Antibody mutations against a CHC2 zinc finger

A small zinc finger offers an antibody a mixed surface: aromatic side chains that favor burial lie beside glutamines, arginines and backbone groups that need new partners once stripped of water. The target here was a zinc finger CHC2-type domain-containing protein from Paraburkholderia. All structures were predicted, and effects on binding were judged from the computed interfaces, not measured.

Target sequence: MPSDIIAVVSQFVSLQQGLRAYWGRCPFHDERGMTHFSVNPATQRFYCFGCGRGGGVDDFLRYIEERGKQR

Starting antibody Fv: VH: EVKLLESGGGLVQPGGSQKLSCAASGFTFSNYYMSWVRQAPGKGLEWIGEIDLKGTTTNYTPSLKDKFIISRDNAKNTLYLQMSKVRSEDTALYYCARNNPESSDYWGQGTTLTVSS VL: DIVMTQAAFSNPVTLGTSASISCRSSKSLVLLKGITLLYWYLQKPGQSPQLLIYQASYRFSGVPDRFSSSGSGTDFTLRISRVEAEDVGVYYCAQGLEYPITFGGGTKLEIK

The two are predicted to dock like this:
């Protein structure tokens, strides 16, 4: 069965609980200041308001894999 | 119900040190960034700083960075503010607050630090 | 640092009428998809601050619907319809876009 997006993302990103979503530091771009990476458990989607990357669990894992190849 | 209770205030001499505590209950403490905010008598709110979930990263108002150290003990549901080299301008009511990227949604009642002249 | 500017006092209002409190930021608080990182707090006399509005437009849990917020990326207004005696206090705006987090100087709401 597909994993919950919170469970998957939290393996890579320390997620803090918010009022409408979970929040953390975007793993796809380097940002020293506050980050605005969100994960919505109701929609099962993530979005970074800083860099614009978003999608579901599969998109997240694809971006993580791409970041790993470049590093 | 979310509760935050600050303690450890009192009278301190200039140049001295003090450690404030904030006891948290009613929520999963380790899921939230936490912050300290202070308010000098008759003045507005001044953000001191913020600490991440594990206490690995802290961010401070630049003028306070070398004087104040924020830490947390997730096993004890407690936030700390270590202050050193205090001056009269550090006299204030000190609040802890529960953060998320959306706001500081719950605040404690504050504890007063008074630095004698 | 982002500077948040508020007048120290609002015009006094009559109970049951509307009040407006303004806030200006030195930098746009808008991110992608229009998310706006502006916050409103009320500090009632002798109390700690309480959250009213987050992300410029959302009321925090338990806040009456007579509180609302509007504005652009740098100019914001908190509106209070049907002002009640319990609304007396100092209203702070704050930004959450960049460290350090900064508050406006506060606006005291007065009843005639």
């Amino acid at each position: 069965m597909p994993s919950d997006i919170i469970a998957v993302v939290s393996q890579f990103v320390s997620l803090q609980q918010g009022l409408r979503a979970y929040w953390g530091r975007c793993p796809f771009h380097d940002e020293r200041g506050m980050t605005h990476f969100s994960v919505n458990p109701a929609t099962q989607r993530f979005y970074c308001f800083g860099c614009g990357r978003g999608g579901g669990v599969d998109d997240f894992l694809r971006y993580i894999e791409e970041r790993g190849k470049q590093r | 119900e979310v509760k935050l209770l600050e303690s450890g205030g009192g009278l301190v001499q200039p140049g001295g040190s003090q450690k404030l505590s904030c006891a948290a209950s009613g929520f999963t403490f380790s899921n939230y960034y936490m912050s300290w905010v202070r308010q000098a008598p008759g003045k507005g709110l001044e953000w001191i700083g913020e600490i991440d979930l594990k206490g690995t990263t802290t961010n401070y108002t630049p003028s306070l960075k070398d004087k104040f150290i924020i830490s947390r003990d997730n096993a004890k549901n407690t936030l700390y503010l270590q202050m050193s080299k205090v001056r009269s301008e550090d006299t204030a009511l000190y609040y802890c607050a529960r953060n998320n990227p959306e706001s500081s949604d719950y605040w404690g009642q504050g504890t007063t630090l008074t630095v004698s002249s | 640092d982002i500077v948040m500017t508020q007048a120290a006092f609002s015009n006094p209002v009559t109970l049951g009428t509307s009040a407006s409190i303004s806030c200006r930021s030195s930098k746009s608080l808008v991110l992608l998809k229009g998310i706006t990182l502006l916050y409103w707090y009320l500090q009632k006399p002798g109390q700690s601050p309480q959250l009213l509005i987050y992300q410029a437009s959302y009321r925090f849990s338990g806040v009456p619907d007579r509180f609302s917020s509007s504005g652009s990326g740098t100019d914001f207004t908190l509106r209070i319809s049907r002002v009640e005696a319990e609304d007396v206090g100092v209203y702070y705006c704050a930004q959450g876009l960049e460290y350090p987090i900064t508050f406006g100087g506060g606006t005291k709401l007065e009843i005639k």

Residues are numbered sequentially along each chain, not by an antibody scheme. Each design was compared with its parent sequence, the best up to that point.

The first design, light-chain L32H, greatly outperformed the starting antibody in silico and became the parent sequence. In this first light-chain loop, leucine had rested against target Phe49. Histidine also reached target Tyr47, Cys51 and Gly52, and its backbone hydrogen-bonded to that of Phe49. The flat, polar ring probably let the loop settle closer.

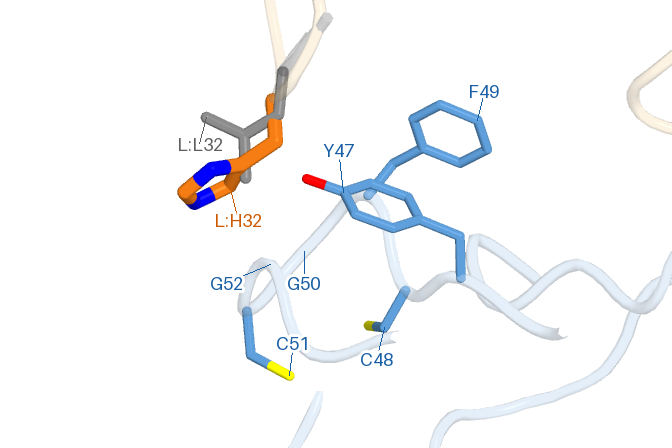
Light-chain L32H, with the old side chain gray, the new one orange and target residues Tyr47 to Gly52 blue. Only one of the repeated predictions is pictured each time, with dashes for its possible hydrogen bonds; only those that persist from model to model count as bonds in the text.

Heavy-chain P101L with light-chain Y54R and E98L was far less likely to bind, by the model, and was dropped. The proline had lain against target Trp23, the tyrosine had grazed Leu19, and the glutamate had formed a salt bridge with Arg32. No reliable complex emerged to show which change mattered.

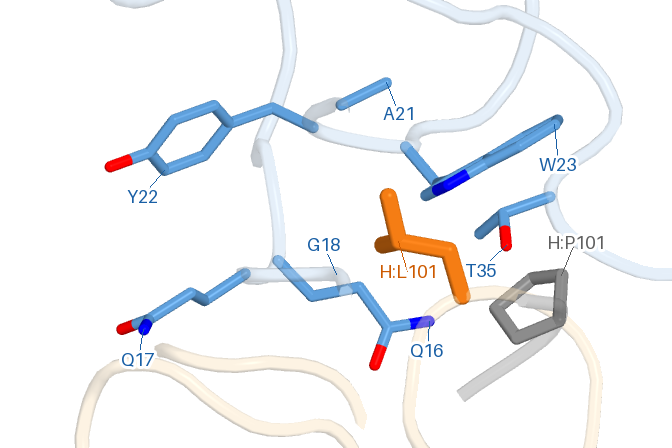
Heavy-chain P101L, laid onto the parent's pose, near target Gln16, Trp23 and Thr35.

Combining heavy-chain N99H with light-chain L31I and L37Y was predicted to destabilize the complex severely, so the parent sequence stood. The asparagine had made little contact, but both leucines had touched target His36. Reshaping or enlarging them may have spoiled that fit, although the new arrangement was too uncertain to tell.

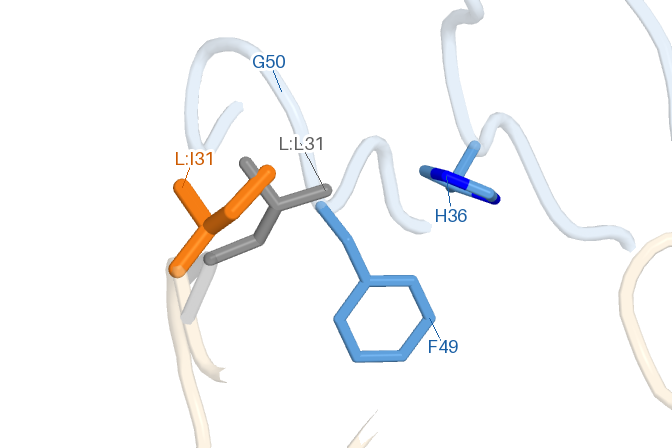
Light-chain L31I beside target His36, Phe49 and Gly50.

Light-chain K33A underperformed in silico and was not kept. Alanine still touched target Tyr47 and Phe49, though presumably with less surface than lysine's long aliphatic stem. Other contacts shifted both ways, the losses including a hydrogen bond from the light-chain Gly96 backbone to target His36.

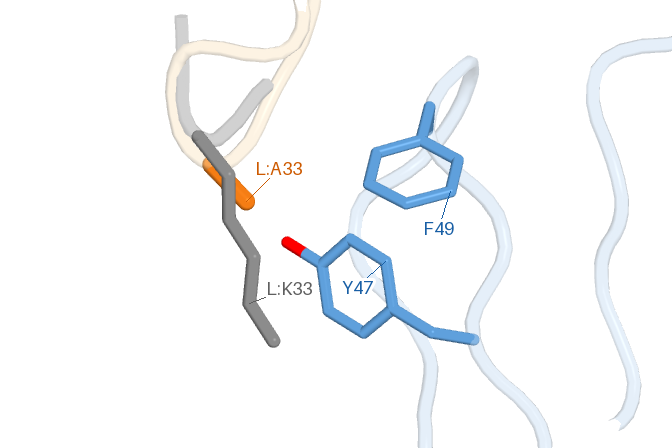
Light-chain K33A beside target Tyr47 and Phe49.

With heavy-chain N99I and light-chain L97V and E98K, the antibody was far more likely to bind, by the model, and all three were carried forward. In the third light-chain loop, Val97 kept the backbone hydrogen bond to target His36 and added one to the Met34 backbone, while Lys98 gave up the salt bridge to target Arg32. Heavy-chain Ile99 hardly met the target, but neighboring Asn100 gained a hydrogen bond to target Gln16. Better seating of the loops seems plausible, with no single mutation creditable.

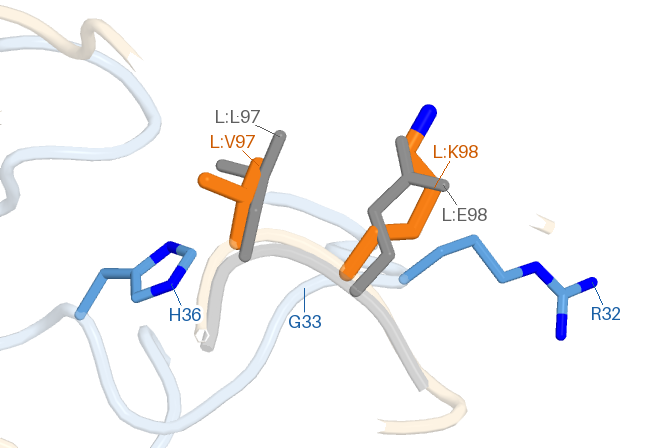
Light-chain L97V and E98K near target Arg32, Gly33 and His36.

Heavy-chain N100I with light-chain L31I and I101L underperformed badly in silico and was discarded. The asparagine had hydrogen-bonded to target Gln16 and the Gln17 backbone, which an isoleucine side chain cannot do. The light-chain mutations also altered residues touching target His36, Phe49 and Met34, and without a dependable structure the cause stayed open.

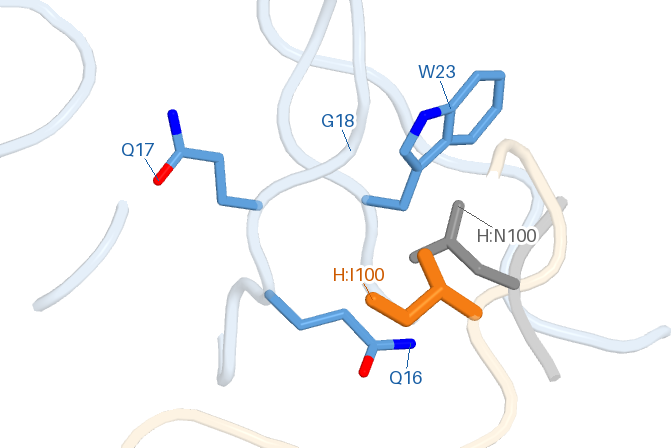
Heavy-chain N100I near target Gln16, Gln17, Gly18 and Trp23.

The next design, heavy-chain Y32D with light-chain V97I and K98E, was predicted to destabilize the complex greatly and was set aside. The model could not place it convincingly. Aspartate removed a ring that had leaned on target Gln17, and isoleucine might have disturbed the backbone bonds to target Met34 and His36.

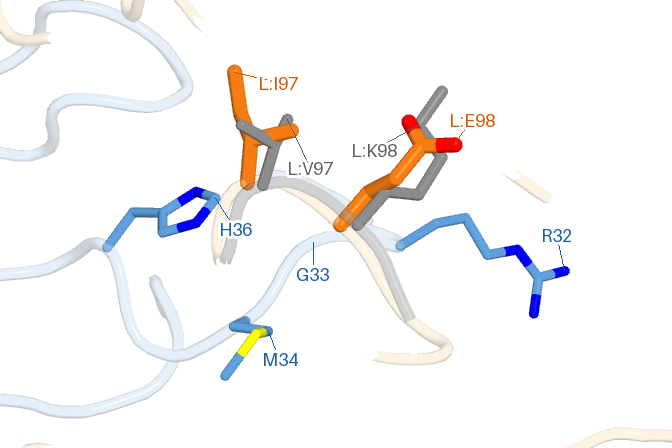
Light-chain V97I and K98E, laid onto the parent's pose, near target Arg32, Met34 and His36.

Light-chain K98E alone performed about as well as the parent sequence in silico, and lysine stayed. Glutamate restored the salt bridge to target Arg32, which lysine had only skimmed; such pairs often barely repay their desolvation. This suggested that the preceding loss involved heavy-chain Y32D or light-chain V97I, and that E98K had contributed little to the earlier gain.

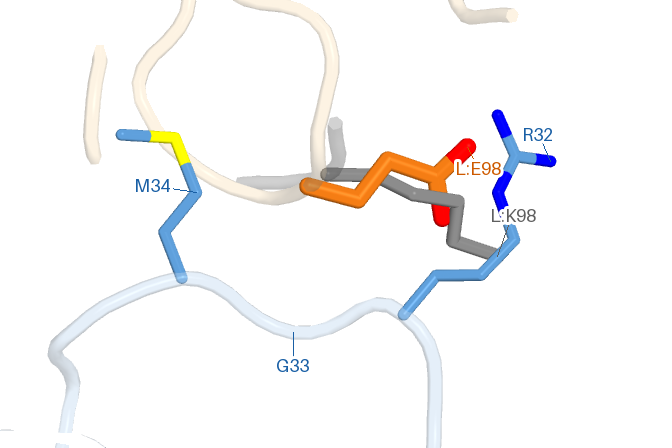
Light-chain K98E beside target Arg32, Gly33 and Met34.

Light-chain H32P made the antibody less likely to bind, by the model, so histidine remained. Proline touched only target Gly50, where histidine had spanned Tyr47 and Phe49 through Gly52. The backbone bond to Phe49 vanished, perhaps because proline lacks an amide hydrogen and restricts the loop. New polar contacts to target Arg25 evidently did not compensate.

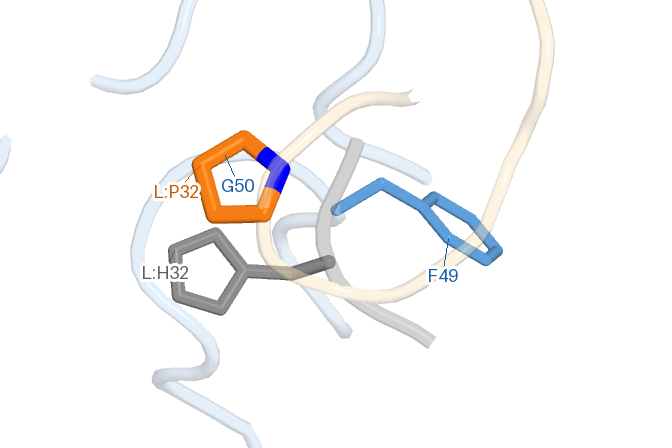
Light-chain H32P near target Phe49 and Gly50, with the parent laid onto the new pose.

Heavy-chain N31T and Y32E with light-chain H32T greatly underperformed in silico and went no further. The original heavy-chain residues had held target Gln17 by hydrogen bonding and packing, while the histidine had engaged the Phe49 region. Disturbing both patches may have been too much, but no trustworthy geometry was obtained.

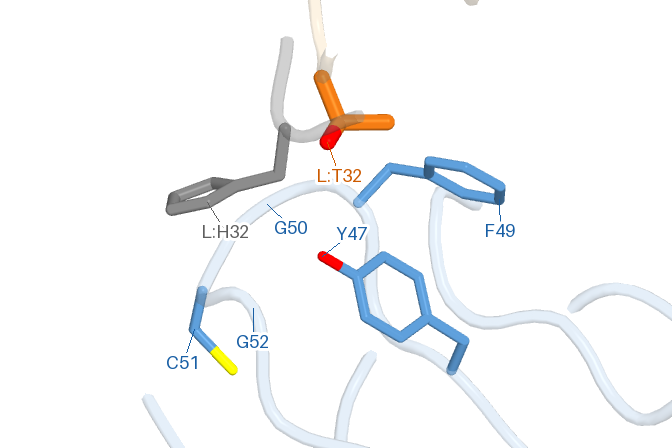
Light-chain H32T, laid onto the parent's pose, near target Tyr47 and Phe49 to Gly52.

Together, light-chain K33A, I35L and G96L were predicted to stabilize the complex, giving a new parent sequence. Ala33 stayed against target Tyr47 and Phe49, and Leu35 reached target Trp23 as well as Phe49. Leu96 added packing against target Met34 while keeping the backbone bond to His36. Heavy-chain Tyr33 and light-chain Tyr99 gained hydrogen bonds to target Arg25, though heavy-chain Asn100 lost its bond to Gln16. Since K33A alone had been unfavorable earlier, the leucines' added hydrophobic contact is the likelier explanation.

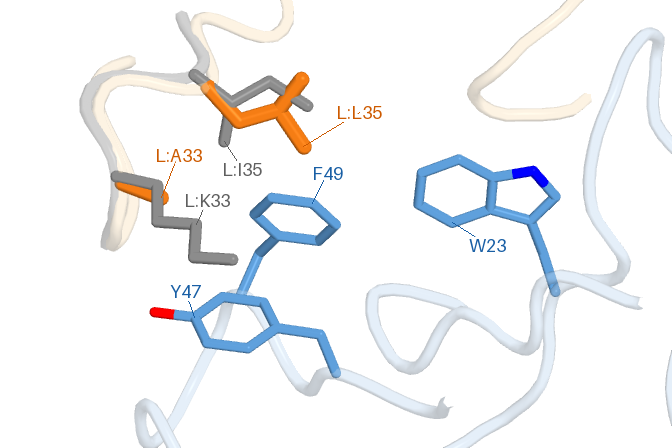
Light-chain K33A and I35L beside target Trp23, Tyr47 and Phe49.

A design bearing light-chain H32L, A33P and L96G was much less likely to bind, by the model, and was rejected. Its binding mode was unresolved. It undid the favorable histidine, put proline where alanine had met target Tyr47 and Phe49, and removed a side chain from against target Met34; any of these could have contributed.

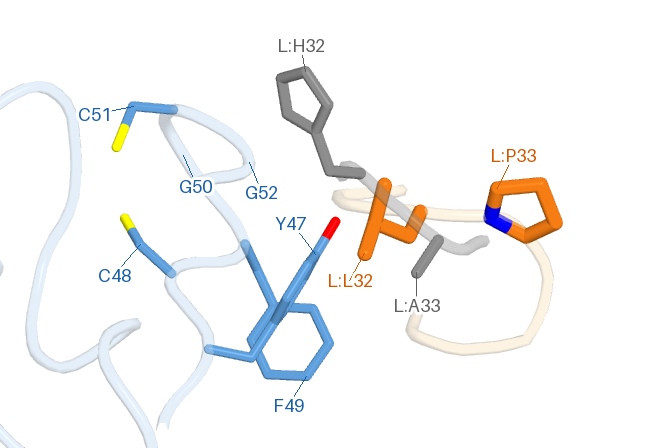
Light-chain H32L and A33P near target Tyr47 to Gly52.

Heavy-chain D52T and T57N with light-chain I101V underperformed in silico, leaving the parent sequence unchanged. Heavy-chain position 52 remained peripheral and the valine still touched target Met34, but the asparagine lost threonine's contact with target Arg25. Heavy-chain Tyr33 also lost hydrogen bonds to target Gln16 and Arg25, suggesting a loosened polar patch.

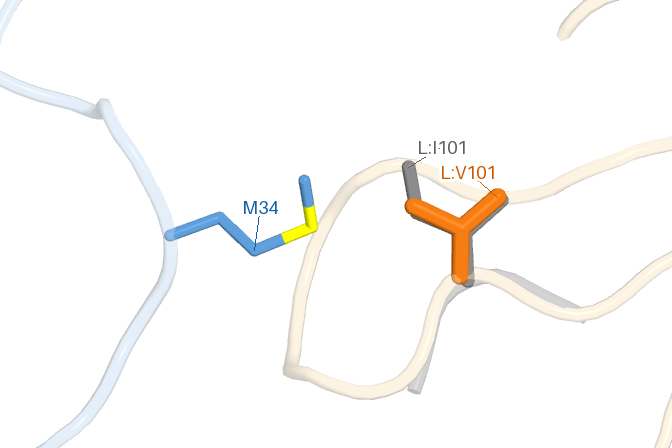
Light-chain I101V beside target Met34.

Light-chain A33F was predicted to destabilize the complex and was not adopted. Phenylalanine kept the contacts with target Tyr47 and Phe49 and added Gly52, but light-chain His32 lost Tyr47, and heavy-chain contacts with target Arg25 disappeared. The bulky ring may have displaced its neighbor and shifted the antibody.

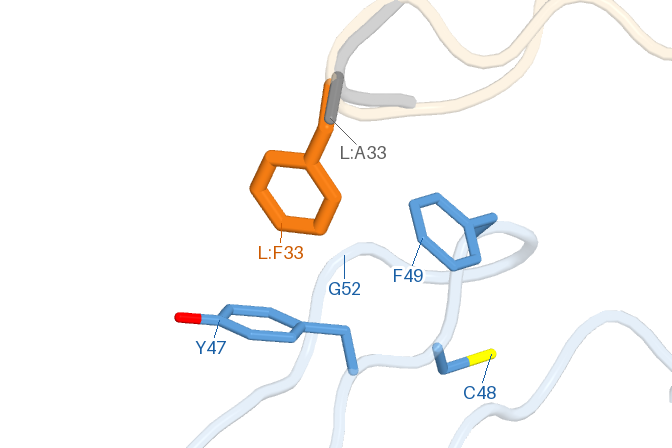
Light-chain A33F near target Tyr47, Phe49 and Gly52.

Heavy-chain Y33S left the antibody far less likely to bind, by the model, and tyrosine was retained. In the first heavy-chain loop, it had nestled against target Ser14, Gln16 and Thr35 and hydrogen-bonded to Arg25 and the Ser14 backbone. Serine preserved only its backbone bond to Gln16. A hydroxyl apparently offered little without the ring's reach and surface.

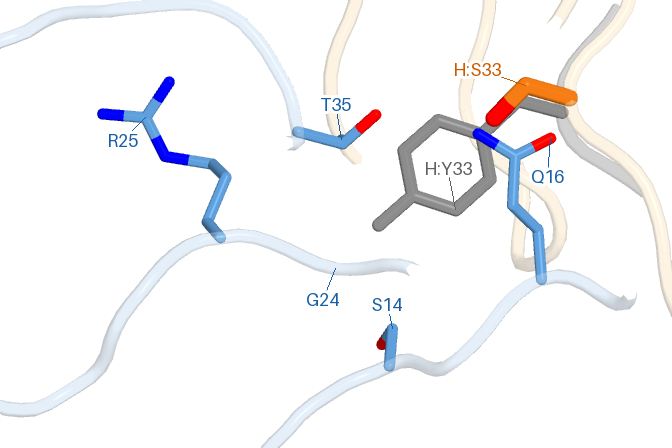
Heavy-chain Y33S among target Ser14, Gln16, Arg25 and Thr35.

Light-chain Y99W underperformed the parent sequence in silico and was dropped. Tryptophan kept the packing against target Gly33 and Met34 and spread onto Arg25 and Arg32, but lost tyrosine's hydrogen bond to Arg25. The bond from heavy-chain Tyr33 to that arginine went too, so extra surface seemed a poor exchange for polar pairing.

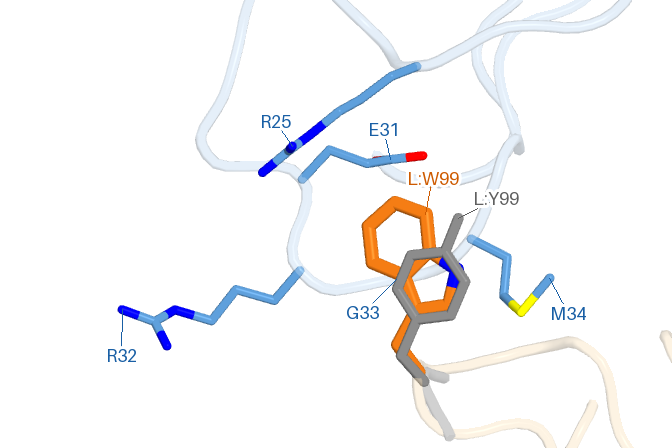
Light-chain Y99W near target Arg25, Arg32, Gly33 and Met34.

The best design overall carried heavy-chain N99I and light-chain L32H, K33A, I35L, G96L, L97V and E98K. It far outperformed the starting antibody in silico, with a confidently predicted interface.

Final sequence: VH: EVKLLESGGGLVQPGGSQKLSCAASGFTFSNYYMSWVRQAPGKGLEWIGEIDLKGTTTNYTPSLKDKFIISRDNAKNTLYLQMSKVRSEDTALYYCARINPESSDYWGQGTTLTVSS VL: DIVMTQAAFSNPVTLGTSASISCRSSKSLVLHAGLTLLYWYLQKPGQSPQLLIYQASYRFSGVPDRFSSSGSGTDFTLRISRVEAEDVGVYYCAQLVKYPITFGGGTKLEIK

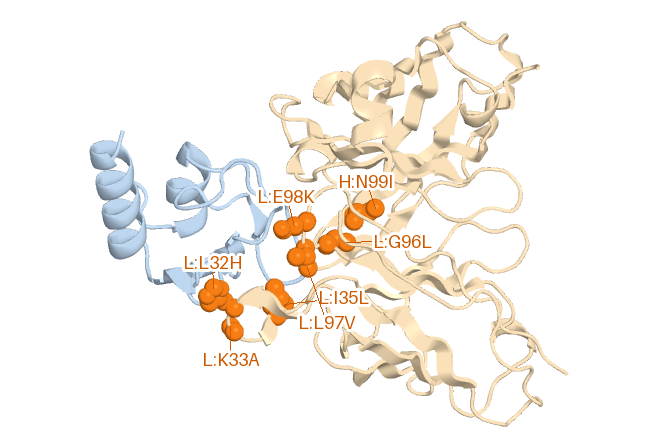
The final complex, with the target pale blue, the antibody pale orange and side chains differing from the start as orange spheres.

Against this target, the predictions favor backbone hydrogen bonds surrounded by well-fitted packing. In the light chain, that means His32 along target Tyr47 to Gly52, leucines at 31, 35 and 37 around target Trp23, His36 and Phe49, and aliphatic residues at 96, 97 and 101 near target Met34, though these aliphatic positions were only tested in combinations. Heavy-chain Tyr33 and light-chain Tyr99 are favored for supplying both a ring and a hydrogen-bond partner for target Arg25. The modelled interface also uses heavy-chain Asn31, Tyr32 and Asn100 to hold target Gln17, heavy-chain Pro101 against Trp23, and the never-mutated heavy-chain Glu102 to bond with the target backbone from Leu19 to Ala21. The predictions show no benefit from a salt bridge to target Arg32, and they disfavor leucine or proline at light-chain 32, phenylalanine at light-chain 33, tryptophan at light-chain 99 and serine at heavy-chain 33.